Designing a nanobody against a Corynebacterium DUF4232 protein

The target, a DUF4232 domain-containing protein from Corynebacterium (possibly one domain of it): MTTQRLLPVLAASLALALTGCATDENTDATLDATPPTTTQPAGTETAGLVPADQQTPDADPTDPGQAQPDTGTTAQAATDGTCSTEQLDIGLSNEQGAAGSRLADITFTNASSEPCTLNGFPGVSAVTNDDGTQLGAAAERETGQETAPVTLEPGHTASASLKMTNVGVLDPASCQPQAADGLRVYPPGETASAFIRVPGLEGCAGDVNYLSIQPVSAG

The starting binder, a 124-residue nanobody: QVQLVESGGGLVQAGGSLRLSCAASGFILRFINMGWYRQAPGKQRELVAAIFSSGSTDYGDSVKGRFTISRGNAKNTVYLQMNSLSVEDTAVYYCARTHASTNPVFDERDVAYWGQGTQVTVSS

Predicted structure:
């Protein structure tokens, strides 16, 4: 029986328990920077719109929705050829470290049988409580970027570059660091989001901009 | 709208075989990571098998070598072939879809859509 591949896994688990020994370096400084209990963003989002968002949005609210409850039918997924969130598979790739930041690509794959178009900037926020609580401001649109429509045939993928400032390089009083569960992503022009789980992500509960996003481009 | 409809469950003798189907609508299945989960009475739901958009597969330890996940793209359907069944395989089996096809691990917390489930009962 060659079901041996799991033996090493058990050992790895125990090694985690000994991270206490890594506290040899009492790097508990990172512990001090996580007062998650106090950083509950009480009453922070006053926005009337679901996901709380953002400053203006996206340039093109083709759908006036607020609480678009009644229109959430499949037949209306894309009234103008724009990719709807349900048509897409949304993911994260190409994660890289940079000085003081993490870089990654948010990917959009057309999983429907019809072509559709993406144009502009996705909405991106770090969230906790799975995807129930937004941490800080949504990603700022990078200036100087030109947008162009990207038409996705079924199975094709476009991407948008995300830059995430490491919260540890920010002033803790301003950032109020807090553990995040992942990213909430809105395709350009959409009010329905997808959640991408990102282990180890931290966000700012305070009112700072620590995320920036480029427009969708063909990949 | 996305829908997942399981079928093929039922009663089977220990040592027997059963094939489950999950018919998908509202999306093209081969672009998406799909999984089968099961939940036995009083137990937590657990991953049985996953098939990734790439075509690679993964299996829970208790079913490796006995179960095979596959997909029929022409019928937009995911299958679970279950062989050498034992009473410990008795459970409700659920089809699952994620939004995160680039994730190399199929994680239940990333499941965006669930089917209603189909009962499999293995008698001794």

The site spans two stretches of target strand, Leu88 to Leu92 and Ala194 to Arg197, along with helical Thr85 and Glu86 and loop residues such as Ala111 to Ser113. Numbering runs sequentially along each chain and follows no antibody scheme.

All structures and binding effects here are computed predictions, so experiments might show something different. Each variant is made from the best design so far, called the reference, and compared with it. Mutations are always in the binder. The first reference is the starting nanobody, which cannot be placed on the target with confidence.

Variant 1. T102L replaces Thr102 in CDR3, whose contacts cannot yet be assigned, with a larger, nonpolar leucine. Judged against the reference, the predicted effect on binding is a reduction. The variant has no reliable placement either, so there are no contacts to explain the result. Thr102 stays.

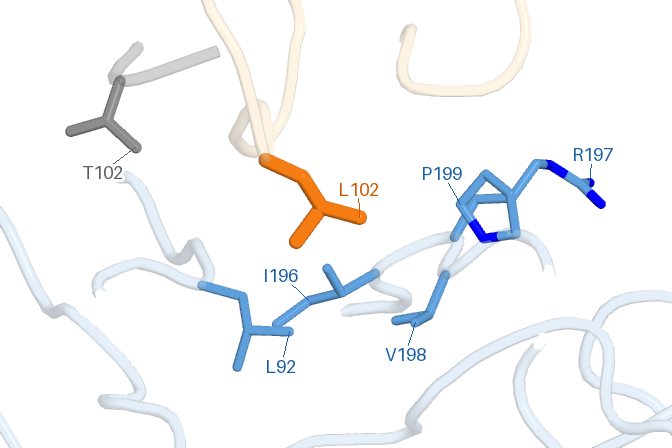
T102L near target Leu92, Ile196 and Arg197, with the old side chain in gray, the new one in orange and target residues in blue. Only one of the repeated predictions is pictured each time, with dashes for its possible hydrogen bonds; the description keeps to bonds found in a majority of the models.

Variant 2. A100S adds a hydroxyl to Ala100, another CDR3 residue with no assignable contacts. Introducing it raises the predicted affinity. The nanobody now takes up a defined position, with the Ser100 side chain hydrogen-bonding to the backbone of target Ile90. A strand's exposed backbone offers polar partners, and this bond probably helps settle the loop. A100S joins the reference.

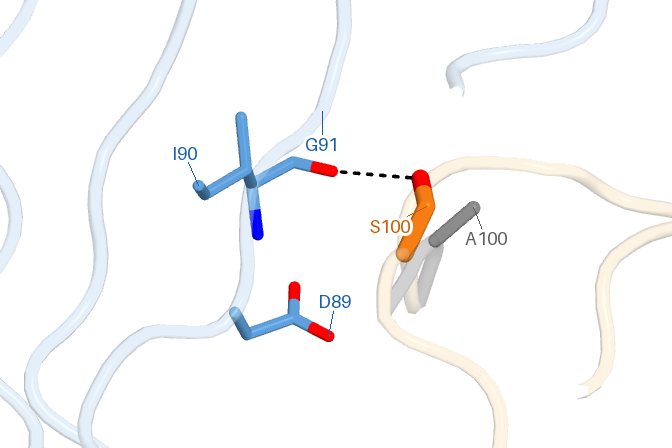
A100S beside target Asp89, Ile90 and Gly91.

Variant 3. T102R puts a long, positive side chain in place of Thr102, which rests against target Gly91 and hydrogen-bonds to the backbone of Leu92. Computed affinity turns out lower. The binder's placement becomes uncertain again, perhaps because arginine cannot reproduce threonine's short reach to the strand. The mutation is dropped.

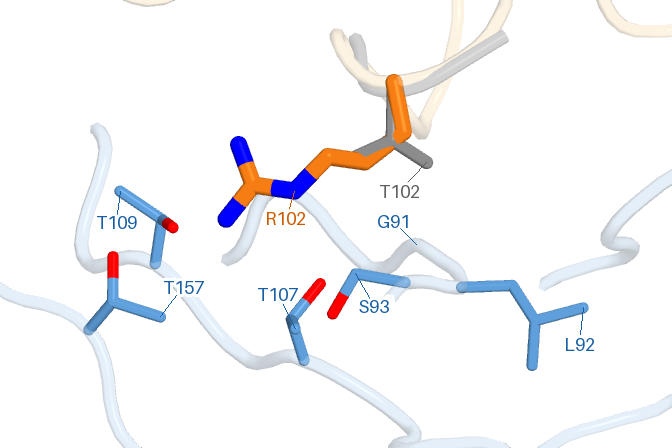
T102R with target Gly91, Leu92 and Ser93.

Variant 4. H99L changes CDR3's His99, which lies against target Thr85 and Ala194 and shares a backbone-to-backbone hydrogen bond with Ile90. In the prediction, the mutation hurts binding badly. No dependable arrangement of the complex remains. Leucine has the same backbone groups, so the flat, polar histidine ring may be what holds this segment in position. His99 is kept.

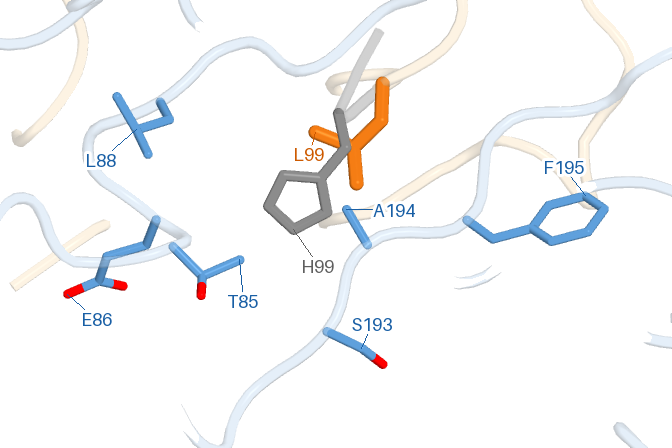
H99L among target Thr85, Glu86, Leu88 and Ala194.

Variant 5. Y59S shrinks Tyr59 in CDR2, which has no consistent contact with the target. The variant's modelled grip neither tightens nor loosens appreciably. The binder sits differently, but Ser59 finds no lasting partner either, suggesting that this position contributes little to the interface. The reference is unchanged.

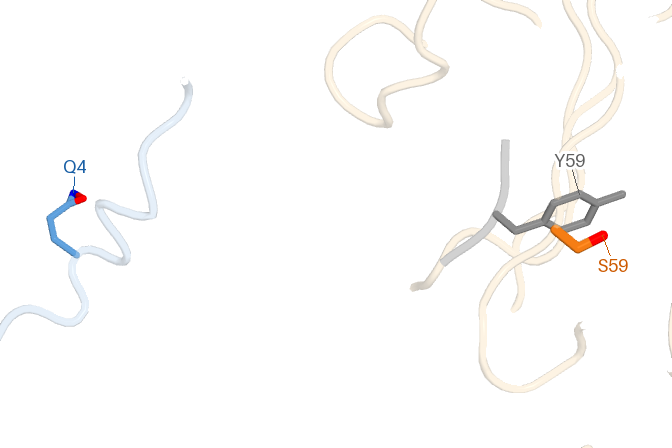
Y59S shown with target Gln4.

Variant 6. Y113W enlarges the aromatic side chain at the end of CDR3, where Tyr113 leans on target Glu86. Its computed effect on binding is an improvement over the reference. The binder shifts, Trp113 only grazes Glu86, and binder Arg97 loses its hydrogen bonds to the backbone of target Glu86 and Leu88. These contacts do not explain the gain. Y113W is carried forward.

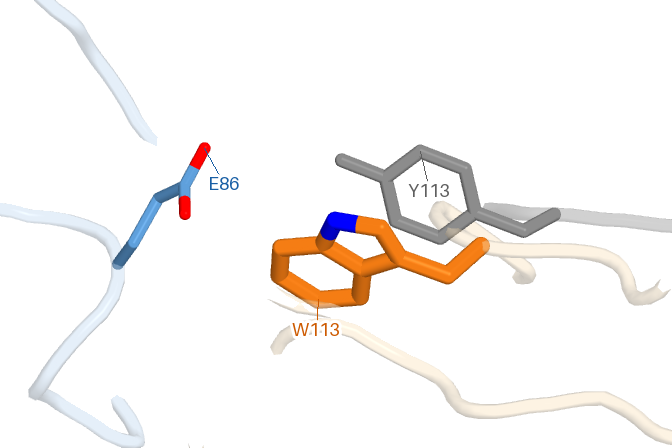
Y113W next to target Glu86.

Variant 7. D107R reverses the charge of Asp107, a CDR3 residue with no stable target partner in this reference. Introducing it lowers the expected affinity. Arg107 comes up against target Arg197, the binder moves, and binder Arg109 loses its own contact with that residue. Repulsion between the positive side chains is a likely cause. Asp107 stays.

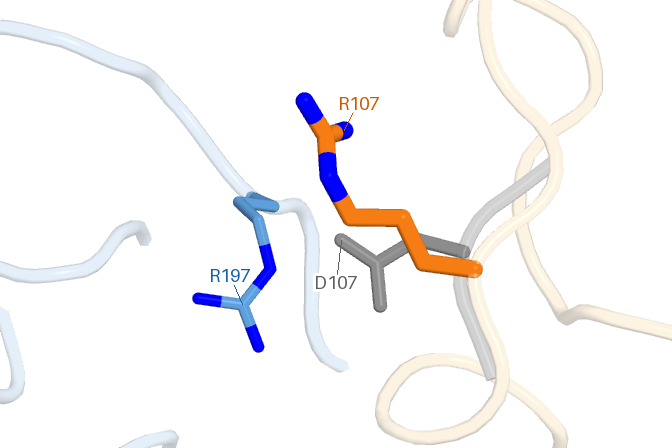
D107R next to target Arg197.

Variant 8. I32V trims one carbon from Ile32 in CDR1, which sits against target Asp89 and Ala111. Predicted affinity comes out higher. Val32 only brushes those residues, but the binder shifts and its Asp107 gains a salt bridge to target Arg197. The smaller side chain may let the nanobody settle in a way that benefits CDR3. I32V joins A100S/Y113W in the reference.

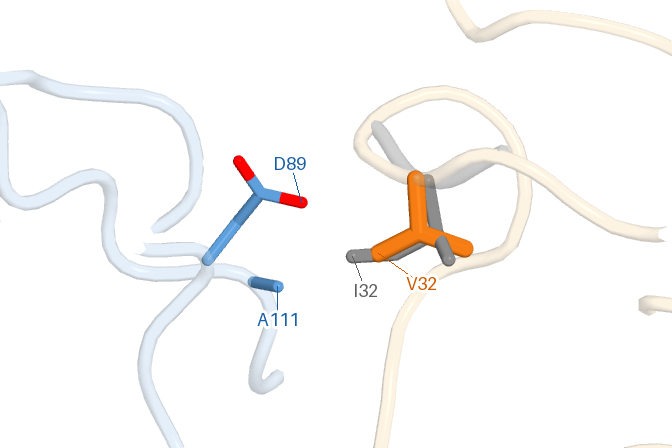
I32V beside target Asp89 and Ala111.

Variant 9. D107R is made again, this time in a reference where Asp107 forms a salt bridge with target Arg197. The mutation hurts modelled binding. The nanobody adopts a different orientation, with Arg107 pressed against the similarly charged Arg197. Trading attraction for repulsion probably accounts for the loss, consistent with the earlier result here. The reference keeps its aspartate.

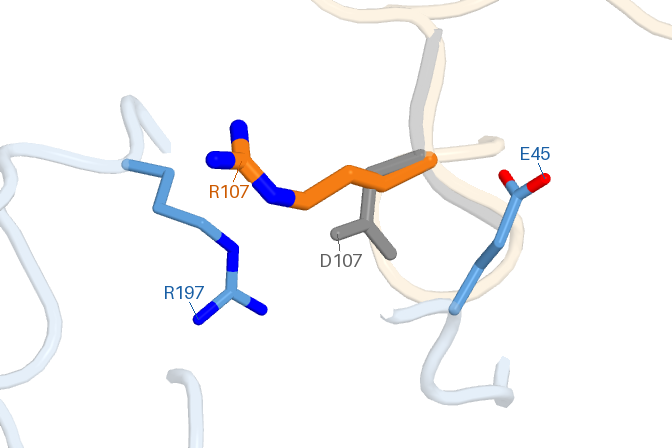
D107R with target Glu45 and Arg197.

Variant 10. R109Q removes the charge from CDR3's Arg109, which touches target Arg197 even though both are positive. The variant's predicted grip loosens. With the binder shifted, Gln109 contacts target Asp130 and Arg197 and hydrogen-bonds to the latter. That looks like better local chemistry, so the contacts leave the loss unexplained. Arg109 is retained.

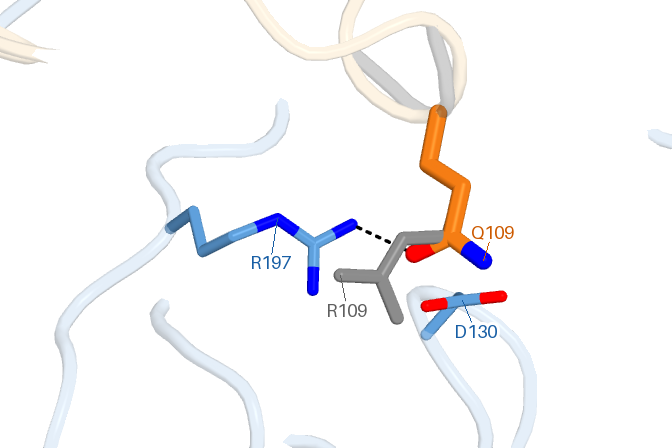
R109Q near target Asp130 and Arg197.

Variant 11. D110Y puts an aromatic ring in place of CDR3's Asp110, which lies against target Arg197 and forms a salt bridge with it. Relative to the reference, the predicted effect is a large reduction in binding. Tyr110 touches target Phe195 and Arg197 and hydrogen-bonds to the arginine, but has no charge to pair with it. The binder also shifts, costing Asp107 its salt bridge and Arg109 its packing with Arg197. Asp110 seems to anchor this whole cluster, and it stays.

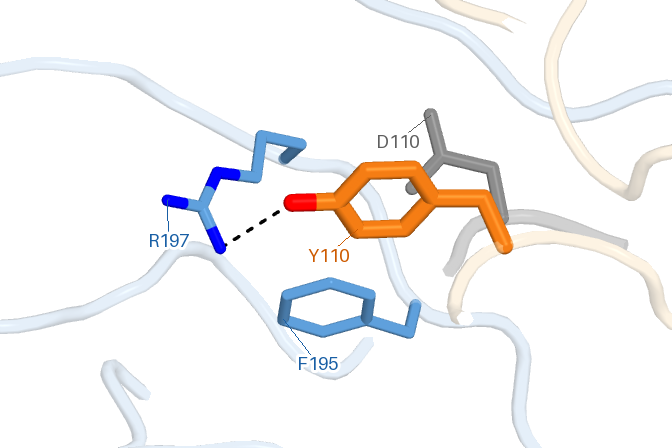
D110Y beside target Phe195 and Arg197.

Variant 12. I28S makes CDR1's Ile28 small and polar. The isoleucine nestles against target Ser112 and Ser113, while its backbone hydrogen-bonds to that of Ala111. Introducing serine sharply lowers the computed affinity. The binder can no longer be placed reliably, which suggests that isoleucine's bulk steadies CDR1 against this target loop. The mutation is discarded.

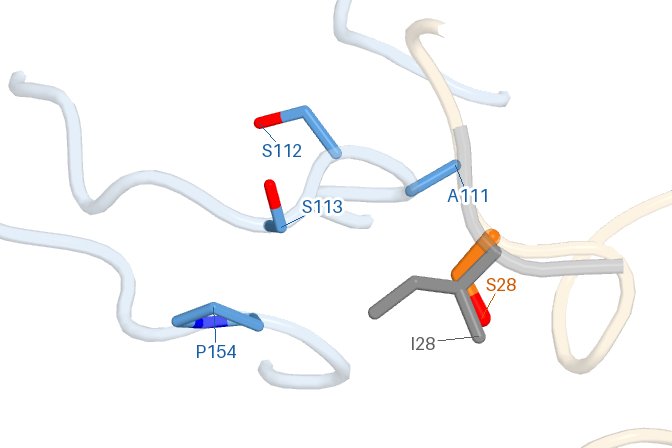
I28S with target Ala111, Ser112, Ser113 and Pro154.

Variant 13. S101A takes the hydroxyl from Ser101 in CDR3, which hydrogen-bonds to target Asp89 through both its backbone and its side chain. Modelled affinity turns out lower. The binder shifts, and Ala101 keeps only the backbone bond. A hydroxyl is a good donor to a carboxylate, so its removal is the likely cost. Ser101 remains.

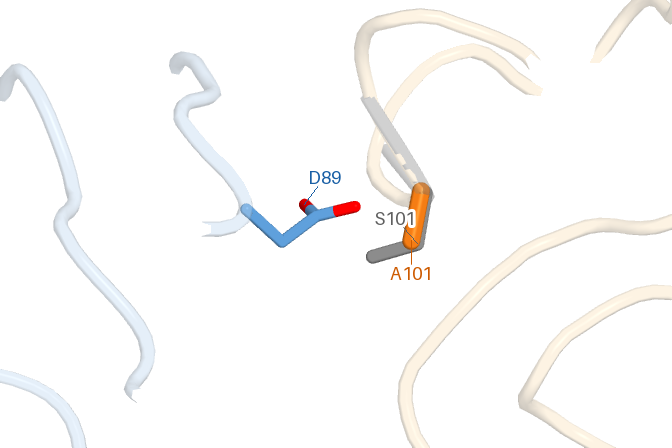
S101A next to target Asp89.

Variant 14. T102F brings a large ring to the place where Thr102 meets target Gly91 and hydrogen-bonds to the backbone of Leu92. The mutation is predicted to hurt binding. The nanobody sits differently, with Phe102 against target Leu92 and Ile196 and the hydrogen bond gone. Leucine, arginine and phenylalanine are all larger than threonine and all lack its hydroxyl, so either property could matter. Thr102 is kept.

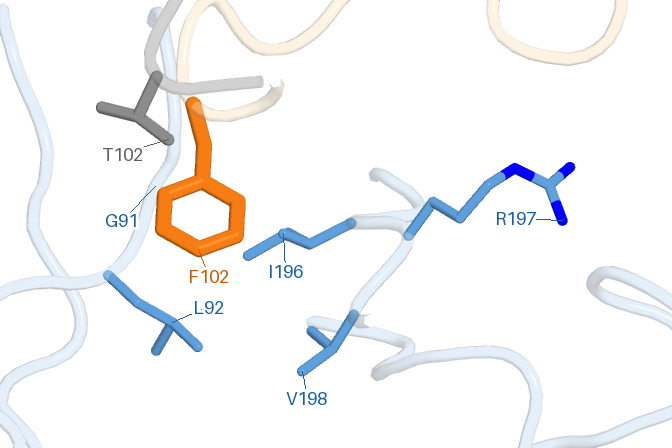
T102F among target Gly91, Leu92 and Ile196.

Variant 15. H99K substitutes a flexible, positive lysine for His99, which in this reference touches target Ala194 and pairs its backbone with that of Ile90. The computed grip loosens greatly. Lys99 still reaches Ala194, but the binder shifts, the backbone bond disappears, and binder Trp113 loses contact with target Glu86. Neither a nonpolar nor a charged replacement serves here, which hints that histidine's shape matters. The reference stands.

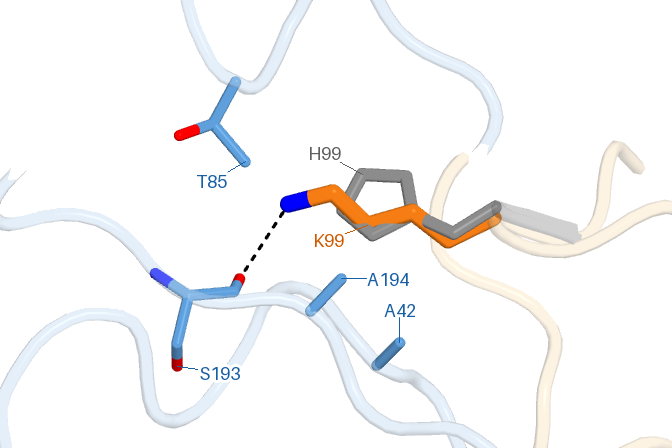
H99K near target Thr85, Ser193 and Ala194.

Variant 16. S100V places a branched, nonpolar side chain at Ser100, whose hydroxyl bonds to the backbone of target Ile90. Introducing it lowers the predicted affinity. Val100 rests against target Ile90 and Ile196. As the binder shifts, its His99 gains contact with target Thr85 and a hydrogen bond to the Leu88 backbone, while its Asp110 loses packing with target Arg197. Serine outperforms both alanine and valine, probably because only its side chain can hydrogen-bond to the strand. Ser100 stays.

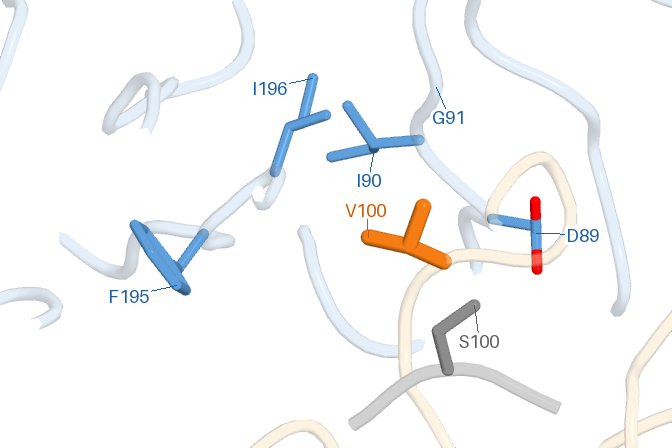
S100V with target Asp89, Ile90, Gly91 and Ile196.

The best design overall is I32V/A100S/Y113W. It is predicted to bind far better than the starting nanobody, although confidence in its modelled interface is only moderate.

Its sequence: QVQLVESGGGLVQAGGSLRLSCAASGFILRFVNMGWYRQAPGKQRELVAAIFSSGSTDYGDSVKGRFTISRGNAKNTVYLQMNSLSVEDTAVYYCARTHSSTNPVFDERDVAWWGQGTQVTVSS

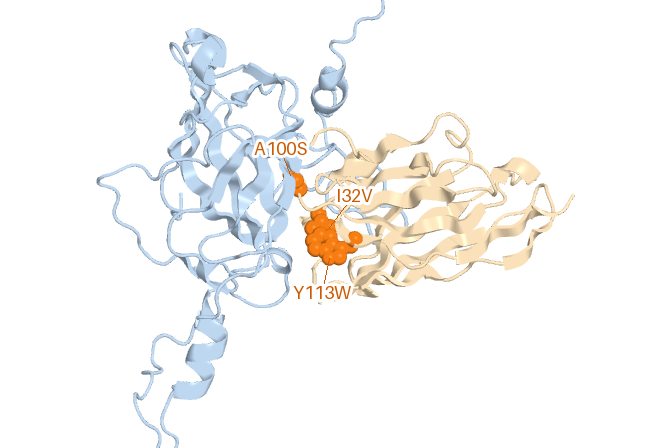
The final complex, with the target in pale blue, the binder in pale orange and the I32V/A100S/Y113W side chains as orange spheres.

So what does this target want from a binder? The predictions favor a CDR3 that follows the target strand from Asp89 to Leu92 with hydrogen bonds. That means histidine at binder position 99, followed by the small hydroxyl side chains of Ser100, Ser101 and Thr102. Nonpolar and long, positive replacements fare worse wherever they are tried in this stretch, even when they add packing.

Around target Arg197, the predictions favor negative charge from binder Asp107 and Asp110, so avoid arginine at 107 and tyrosine at 110. Binder Arg109 is still preferred to glutamine, a reminder that removing an apparent charge conflict need not help.

In CDR1, they favor a bulky, nonpolar Ile28 against the target's Ala111 to Ser113 loop, and the smaller valine over isoleucine at 32. Tryptophan is preferred to tyrosine at binder position 113, near target Glu86, for reasons that remain unclear. Binder Val2, Phe31 and Arg71 also touch the target but are untested. The positions to protect most are the binder's Ile28, His99 and Asp110, where mutations bring the largest predicted losses.